Q: What surface does this antibody Fv cover on its target, the Phage-Barnase-EndoU-ColicinE5/D-RelE like nuclease 3 domain-containing protein of Helicobacter pylori?

Target: MIIEKASNKEVELLQDANLKHPEDVGASLNHEALNHIPKRHGVNSVNVRNGEIPITYEDIANYRDVVNNADEIIRSIGKGNKENITAFKQVNGYAVVVEQAVNRNSELVLKTMFKSNGDYKNNNAYKKFSSTGLNANAKVQP

Starting design: VH: EVTLKESGPALVKPTQTLTLTCTFSGFSLSARLVQVGWIRQPPGKALEWLANIFSRFPPQYNPSLKNRLTISKDTSKNQVVLTMTNMDPVDTATYYCARMLDNAFDVWGQGTMVTVSS VL: DIQMTQSPSSLSASVGDRVTITCLASEDIDKYLAWYQQKPGKAPKLLIYAADKLQSGVPSRFSGSGSGTDYTLTISSLQPEDFATYYCQQSWDPPLTFGGGTKVEIK

Computed backbone of the complex, before any changes:
């Protein structure tokens, strides 16, 4: 359900998303994210066995802190031309990545969260989304 | 009525740069998630996607051709321009522009044949 | 990159026949799949989008089905104007990719 309002950076990125009330966009967390994220990025997941740092339920509960203090936030088009906002926060030697989906009900729904070693600009998600997306201060060219 | 029409040279020499223009009417590229794409088809062969352009997001390019392709728009003229560098005879094809809506190319131009030869 | 394998590459059929064309994606594309018809010398024409949704103005004898990696275009009763080449195309993940085409010829 809705847990807080979108940040000023998120609202700025959403100005042209054709939402009814972009200034009133809420962030939401649902049971689907609480089930999926630990399965894909938790301590026993394939991704952790392949080198990710585990995501805990406490990490998920605090995902808005990652977004509100992110080093970069990018609005991008993902698979199926679905719109996302992805936040990247550097924490010493690893990055926390939070992906939210933009829906028609003016909600930013948490989709995934993970931790990866190294600089966030070297992360595959960052490389993909920075080449195909808009960050908080990006200009639109005609 | 929605229409798109391709224009550009019919013959290009190897190593030259191809510039194609798509002129469209009946819709606006400023509308949410409306796209214009370029697709080519060598004679007797399958369709190959080249690039898509959005109102606001960066263009998407076929990565096999990324360093050769540039797509741009002129919203005041209802035009999209594709530039393809270093043309080679294997690039001989019919080039189409098409509108993408609901994740499908729903309206196509008639296509323009481009022959690359010395 | 998502590869689209279309089969058969060609087929011969008579007017009134039921025709089935298949398209296999190399990974799950979540029904982000379109079907196009192309006649010689003409641009492609959209028939089906989102795997199973009929484009406006397309006859109801055309239908699409499938999910995951396996998709099918069906023509329930082939008409003379349906002799053409058919292409599938995924729109799930760029690069956007087409199947190799299926040429439907008169028997």
């Amino acid at each position: 359900m809705i847990i807080e309002k979108a940040s000023n950076k998120e609202v700025e990125l959403l100005q042209d998303a054709n939402l009814k009330h972009p200034e009133d966009v809420g962030a939401s967390l649902n049971h689907e994210a609480l089930n999926h994220i630990p399965k894909r990025h938790g301590v026993n997941s394939v991704n952790v066995r392949n080198g990710e740092i585990p995501i805990t339920y406490e990490d998920i509960a605090n995902y808005r802190d990652v977004v509100n203090n992110a080093d970069e936030i990018i609005r991008s088009i993902g698979k199926g031309n679905k719109e996302n906002i992805t936040a990247f926060k550097q924490v010493n030697g690893y990055a926390v990545v939070v992906e939210q989906a933009v829906n028609r009900n003016s909600e930013l729904v948490l989709k995934t969260m993970f931790k990866s070693n190294g600089d966030y600009k070297n992360n595959n998600a960052y490389k993909k989304f920075s080449s195909t997306g808009l960050n908080a201060n990006a200009k639109v060219q005609p | 009525e929605v229409t798109l029409k391709e224009s550009g040279p019919a013959l290009v020499k190897p190593t030259q740069t191809l510039t194609l223009t798509c002129t469209f009417s009946g819709f606006s590229l400023s509308a949410r998630l409306v796209q214009v794409g370029w697709i080519r088809q060598p004679p007797g062969k399958a369709l190959e996607w080249l690039a898509n352009i959005f109102s606001r997001f960066p263009p998407q390019y076929n990565p096999s051709l990324k360093n050769r392709l540039t797509i741009s728009k002129d919203t005041s003229k209802n035009q999209v321009v594709l530039t393809m560098t270093n043309m080679d005879p294997v690039d001989t094809a019919t080039y189409y522009c098409a509108r993408m809506l609901d994740n499908a190319f729903d309206v196509w131009g008639q296509g323009t044949m481009v022959t690359v030869s010395s | 990159d998502i590869q689209m394998t279309q089969s058969p590459s060609s087929l011969s059929a008579s007017v009134g026949d039921r025709v089935t064309i298949t398209c296999l994606a190399s990974e799950d594309i979540d029904k982000y799949l379109a079907w196009y018809q192309q006649k010689p010398g003409k641009a492609p024409k959209l028939l089906i989008y989102a795997a199973d949704k009929l484009q406006s103005g397309v006859p109801s004898r055309f239908s699409g089905s499938g999910s995951g990696t396996d998709y099918t275009l069906t023509i329930s009763s082939l008409q003379p104007e349906d002799f053409a080449t058919y292409y599938c195309q995924q729109s799930w993940d760029p690069p956007l990719t087409f199947g190799g085409g299926t040429k439907v010829e008169i028997k």

A: It spans three stretches of the target: a helix and loop at E12 to L19, strands and their connecting turn at R75 to E83, and parts of the tail from S131 onward. Every structure and outcome here is a model's prediction, untested by experiment. Numbering is sequential along each chain; antibody residues are marked heavy or light, and all others are the target's.

Q: The first step is heavy N103→G. What comes of it?

A: This CDR-H3 asparagine hydrogen bonds to target N81. With glycine the design ranks worse, and its placement on the target becomes uncertain. Removing the side chain probably costs that bond and may loosen the loop.

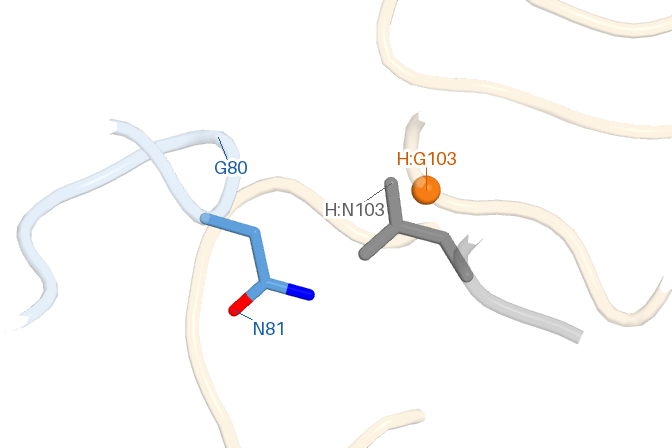
Heavy N103→G, with the old side chain in gray, the new residue in orange and target G80 and N81 in blue. Dashes in these pictures mark polar contacts in a single prediction; a bond that most other predictions lack is treated as absent in the text.

Q: Could heavy N103→H take over the bond to N81?

A: The predicted loss is large, and no reliable pose emerges. Histidine can hydrogen bond, but its ring may be too bulky or point its polar atoms in unsuitable directions.

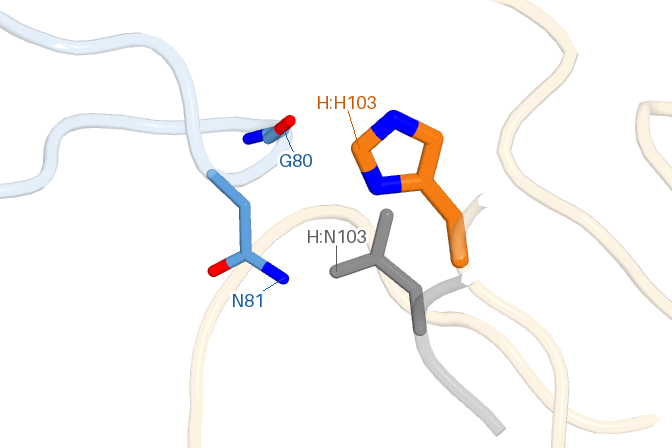
Heavy N103→H beside target G80 and N81.

Q: What about light W92→S, in CDR-L3?

A: The tryptophan lies against target K79 and G80, and its backbone hydrogen bonds to that of G80. Serine is predicted to weaken binding, and its contacts cannot be assigned. A backbone bond needs no particular side chain, so the broad ring surface is probably what is missed.

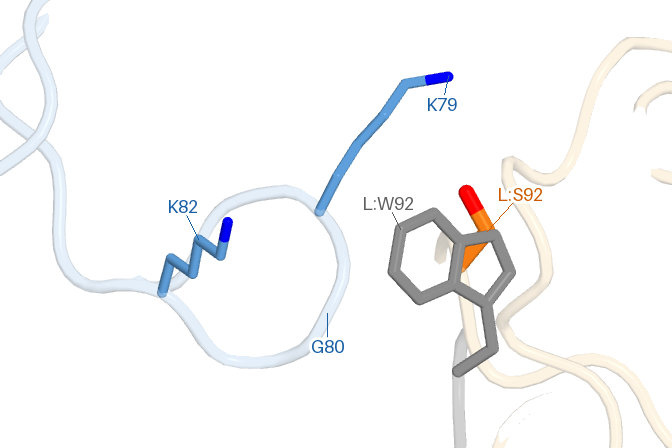
Light W92→S with target K79, G80 and K82.

Q: How does heavy F54→L + heavy N103→D + light E27→Q + light D30→Y fare?

A: Heavy F54 rests on target I77 and heavy N103 bonds to N81, while light E27 and light D30 graze K79 and K82, respectively. The combination ranks far worse, with no dependable pose. Earlier steps make the loss of the asparagine a suspect, but the mutations cannot be separated.

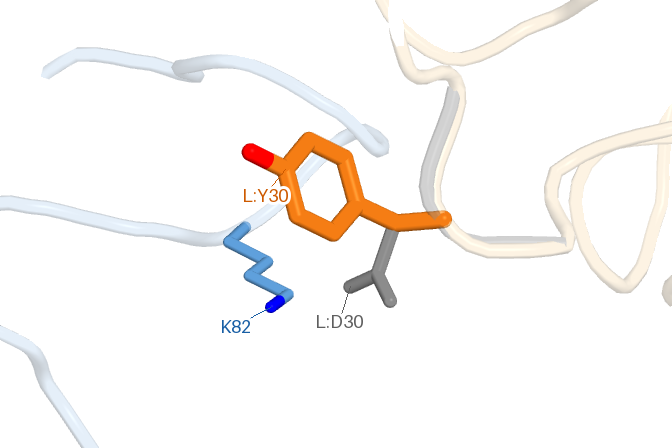
Light D30→Y near target K82, with the variant laid onto the earlier design's pose.

Q: And heavy F57→P, in CDR-H2?

A: The phenylalanine sits against target R75, S76, I77 and L134. Predicted binding is reduced, so the starting sequence remains the working design. The variant's pose is unclear; proline likely covers less of this patch and may bend the loop unfavorably.

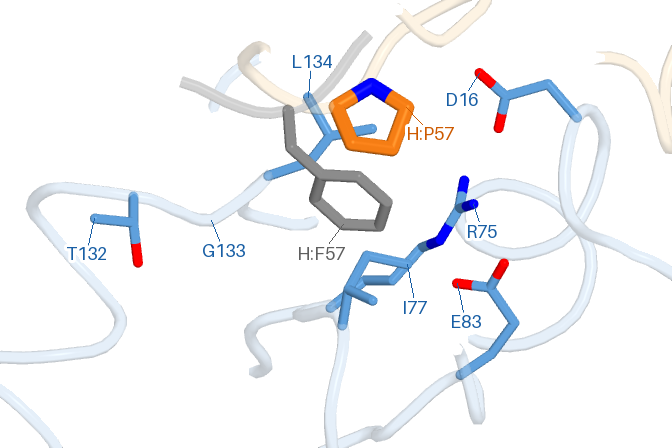
Heavy F57→P among target residues including R75, I77 and L134.

Q: What does heavy F57→L do on that same patch?

A: It ranks better and becomes the working design. Leucine keeps R75 and I77 and touches G133 in place of S76 and L134. Elsewhere, heavy R32 and heavy R56 gain hydrogen bonds to the backbones of L19 and E12, respectively, and heavy L33 meets N18. Heavy R32 loses its salt bridge to E83, and light Y32 leaves K82. A smaller, flexible hydrophobic side chain may let the neighboring loops settle more favorably.

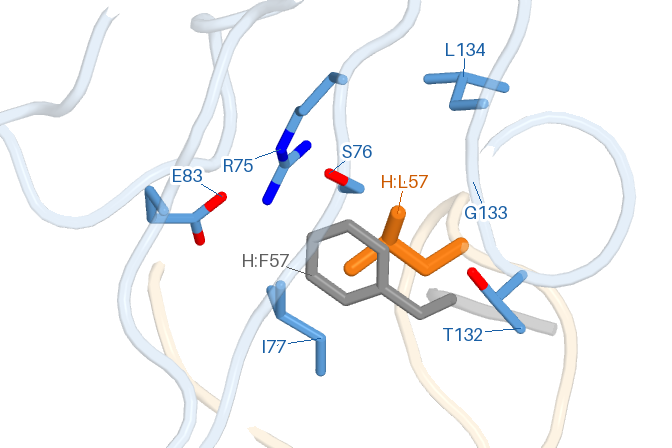
Heavy F57→L with nearby target residues, including R75, I77 and G133.

Q: What happens with heavy S30→R, in CDR-H1?

A: The serine only brushes target D16. The variant is expected to be a weaker binder and is set aside. Arginine finds no lasting partner despite the nearby acid, and the contacts do not explain the loss.

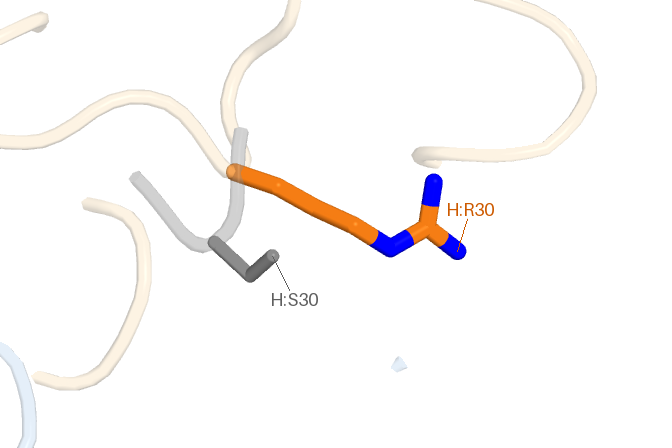
Heavy S30→R, with no target residue close enough to draw.

Q: And light S91→L?

A: This CDR-L3 serine is at the fringe of target G80. Predicted binding is essentially unchanged, and the mutation is not kept. Leucine is just as marginal a contact, which suggests its extra bulk goes unused. A salt bridge appears between light E27 and K79 without evident benefit.

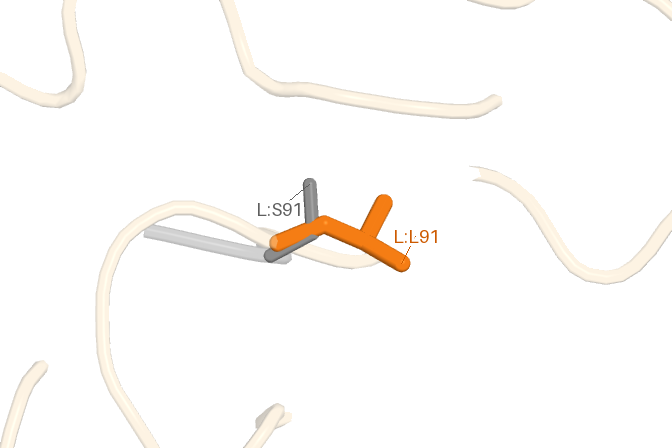
Light S91→L, with no target residue within drawing range.

Q: What about heavy S30→R + heavy A31→E + heavy V34→G + heavy M100→F?

A: Apart from heavy S30 skimming D16, none of the old residues consistently meets the target. The set brings a predicted gain, and all four mutations enter the working design. Heavy F100, in CDR-H3, just reaches N81, while the three CDR-H1 residues make no stable contact. That leaves the gain unexplained, though altered loop shape is a possibility, and no single mutation can be credited.

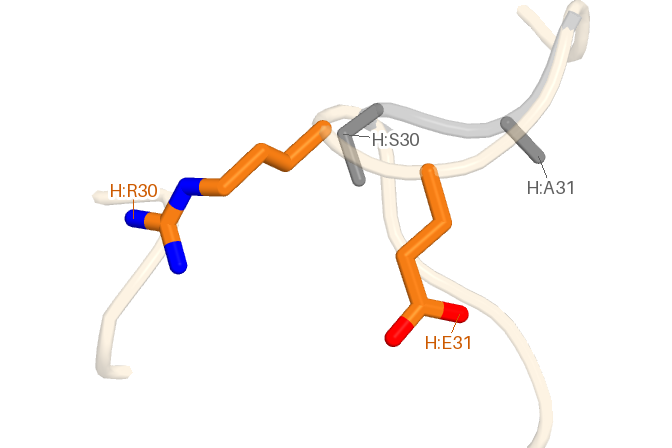
Heavy S30→R + heavy A31→E, with no target residue near enough to show.

Q: How does heavy G34→V + heavy S55→Y + heavy L57→P + heavy P59→N compare?

A: Heavy S55 touches and hydrogen bonds to target D16, and heavy L57 now lies against R75, I77, G133 and L134; the other two lack steady contacts. Predicted binding is greatly reduced, with no trustworthy pose, and the set is dropped. Proline at heavy 57 is a plausible cause, given its earlier result, but this step does not isolate it.

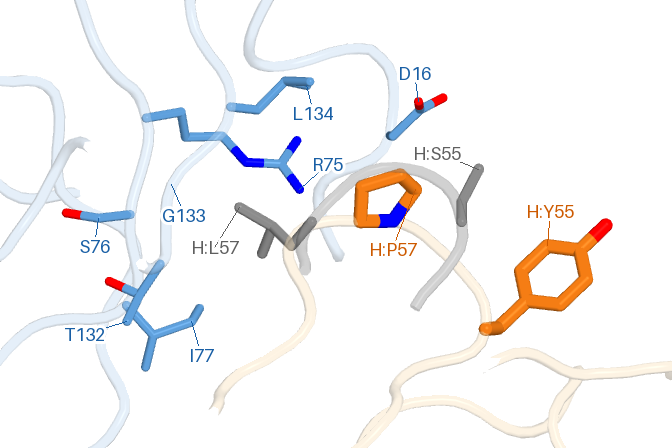
Heavy L57→P + heavy S55→Y, with target residues including D16, R75, I77 and L134.

Q: And heavy S55→Y alone, replacing the serine that bonds to D16?

A: Predicted binding is improved, and the tyrosine joins the working design. It gives up that hydrogen bond but still lies against D16 and also reaches V140. Heavy R32 gains a backbone-to-backbone bond with A17 and a hydrogen bond to N18, and the backbone of heavy L33 bonds to that of D16, although heavy R56 no longer packs against D16. The ring may bridge the target's loop and tail, helping CDR-H1 line up. The previous loss therefore probably involves the accompanying mutations.

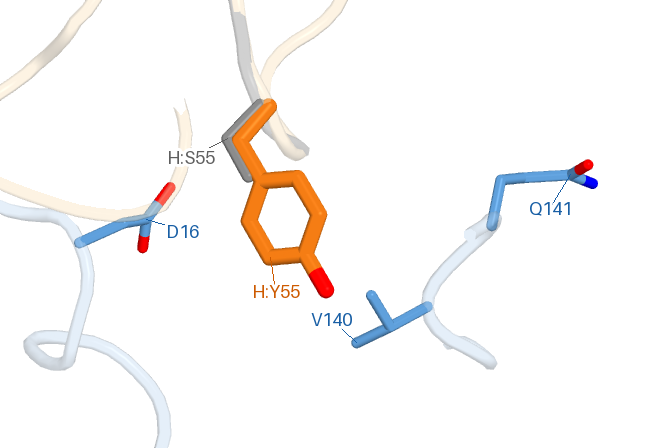
Heavy S55→Y with target D16, V140 and Q141.

Q: What does heavy R56→F do next door?

A: The arginine forms salt bridges with target E12 and D16, hydrogen bonds to the backbones of E12 and L13, and leans on L134 and V140, though it sits near the like-charged R75. Phenylalanine ranks far worse. It touches only D16; heavy R32 loses its bonds to A17 and N18, and heavy L33 leaves N81, while heavy Q35 gains a bond there. An uncharged ring with no hydrogen-bond donors presumably cannot satisfy this acidic helix end.

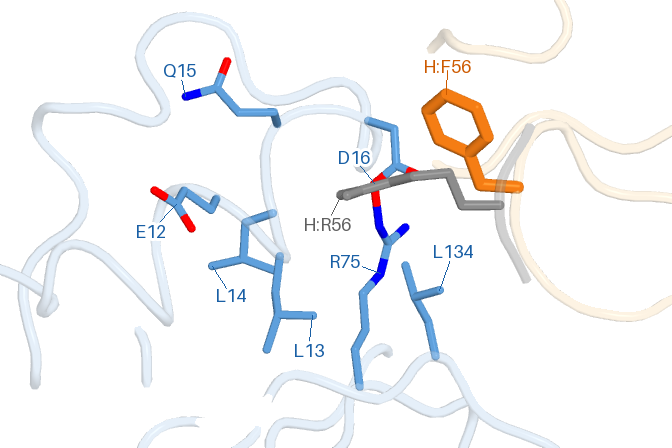
Heavy R56→F beside target E12 through D16, R75 and L134.

Q: What if heavy E31→A restores the starting residue there?

A: The glutamate makes only glancing contact with target Q15, D16 and A17. Reverting it is a predicted loss, so it stays. Alanine holds no contact, heavy R32 loses its backbone bond to A17 and heavy L33 leaves E83, while heavy R56 regains packing against D16. In this background the glutamate seems to help indirectly, perhaps by positioning CDR-H1.

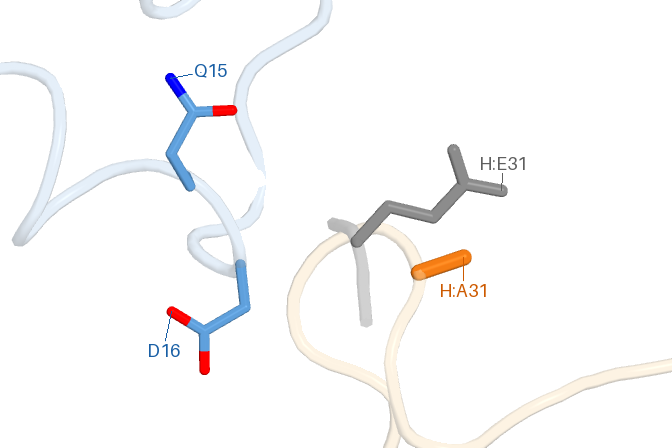
Heavy E31→A near target Q15 and D16.

Q: How about heavy R30→S + heavy E31→K + heavy R32→P + heavy R56→K?

A: Heavy R30 and heavy E31 skim the area around target Q15 and D16, heavy R32 bonds to A17 and N18, and heavy R56 holds the acidic helix end. This variant is expected to be a much weaker binder, and its pose is unresolved. Proline lacks a backbone NH, and lysine keeps arginine's charge without its spread of donors. Either could matter, as could the charge reversal at heavy 31.

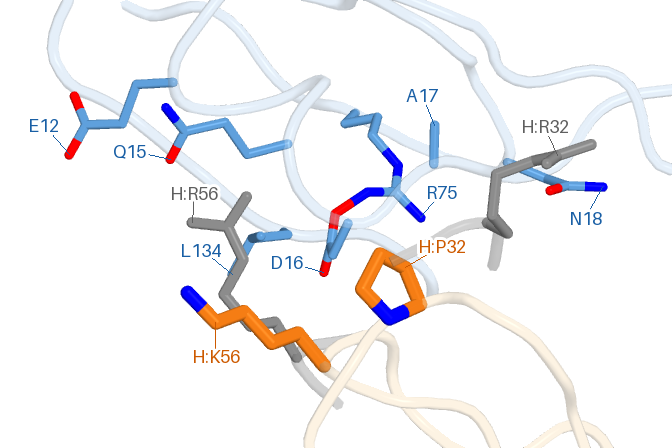
Heavy R56→K + heavy R32→P, with target residues including E12, D16, A17 and N18.

Q: And heavy L57→Q?

A: The leucine nestles against target R75, I77 and G133. Glutamine is predicted to weaken binding sharply, leaving no reliable pose. It is similar in size, so the likely problem is placing a polar amide against I77 and its neighbors.

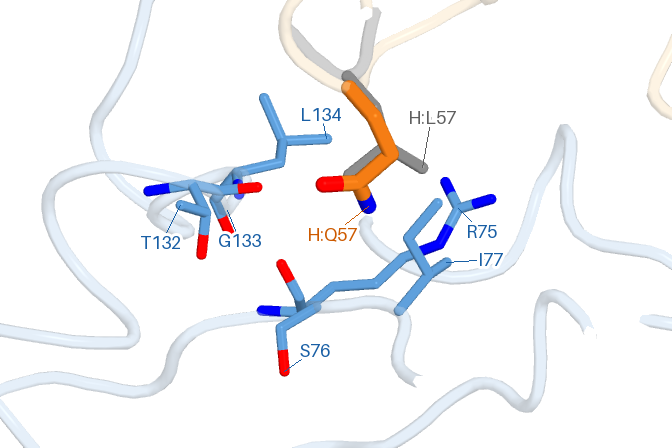
Heavy L57→Q laid onto the earlier design's pose, with target residues including R75, I77 and G133.

Q: Which design ranks best overall?

A: The working design carrying heavy S30→R + heavy A31→E + heavy V34→G + heavy S55→Y + heavy F57→L + heavy M100→F, with the light chain unchanged. It ranks far better than the start, and its interface is predicted with confidence.

Final design: VH: EVTLKESGPALVKPTQTLTLTCTFSGFSLRERLGQVGWIRQPPGKALEWLANIFYRLPPQYNPSLKNRLTISKDTSKNQVVLTMTNMDPVDTATYYCARFLDNAFDVWGQGTMVTVSS VL: DIQMTQSPSSLSASVGDRVTITCLASEDIDKYLAWYQQKPGKAPKLLIYAADKLQSGVPSRFSGSGSGTDYTLTISSLQPEDFATYYCQQSWDPPLTFGGGTKVEIK

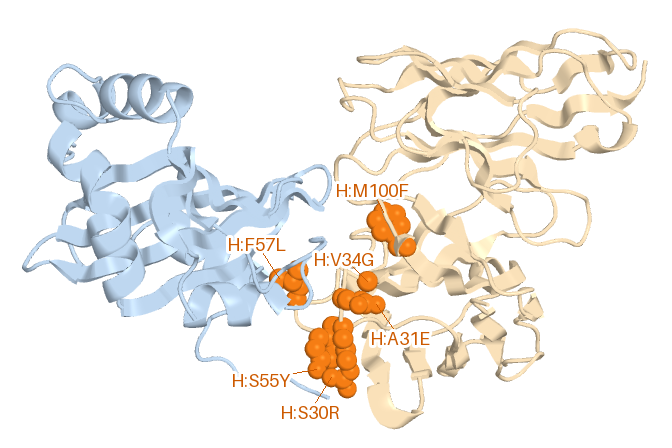
The whole final complex, with the target in pale blue, the binder in pale orange and side chains that differ from the start as orange spheres.

Q: What does this target want from a binder?

A: In CDR-H2, the predictions favor tyrosine at heavy 55 against D16 and V140, arginine at heavy 56 for E12, D16 and the nearby backbone, and a medium-sized hydrophobic residue, leucine, at heavy 57 against I77. They favor a CDR-H1 whose backbone, at heavy R32 and heavy L33, pairs with target A17 and D16, with glutamate alongside at heavy 31. At the target's K79 to N81 turn, they favor asparagine's compact amide at heavy 103 and tryptophan's large ring at light 92.

They disfavor proline or glutamine at heavy 57, phenylalanine at heavy 56, glycine or histidine at heavy 103, serine at light 92 and a return to alanine at heavy 31. Adding charge at heavy 30 or bulk at light 91, both on the rim of the interface, brings no predicted gain on its own.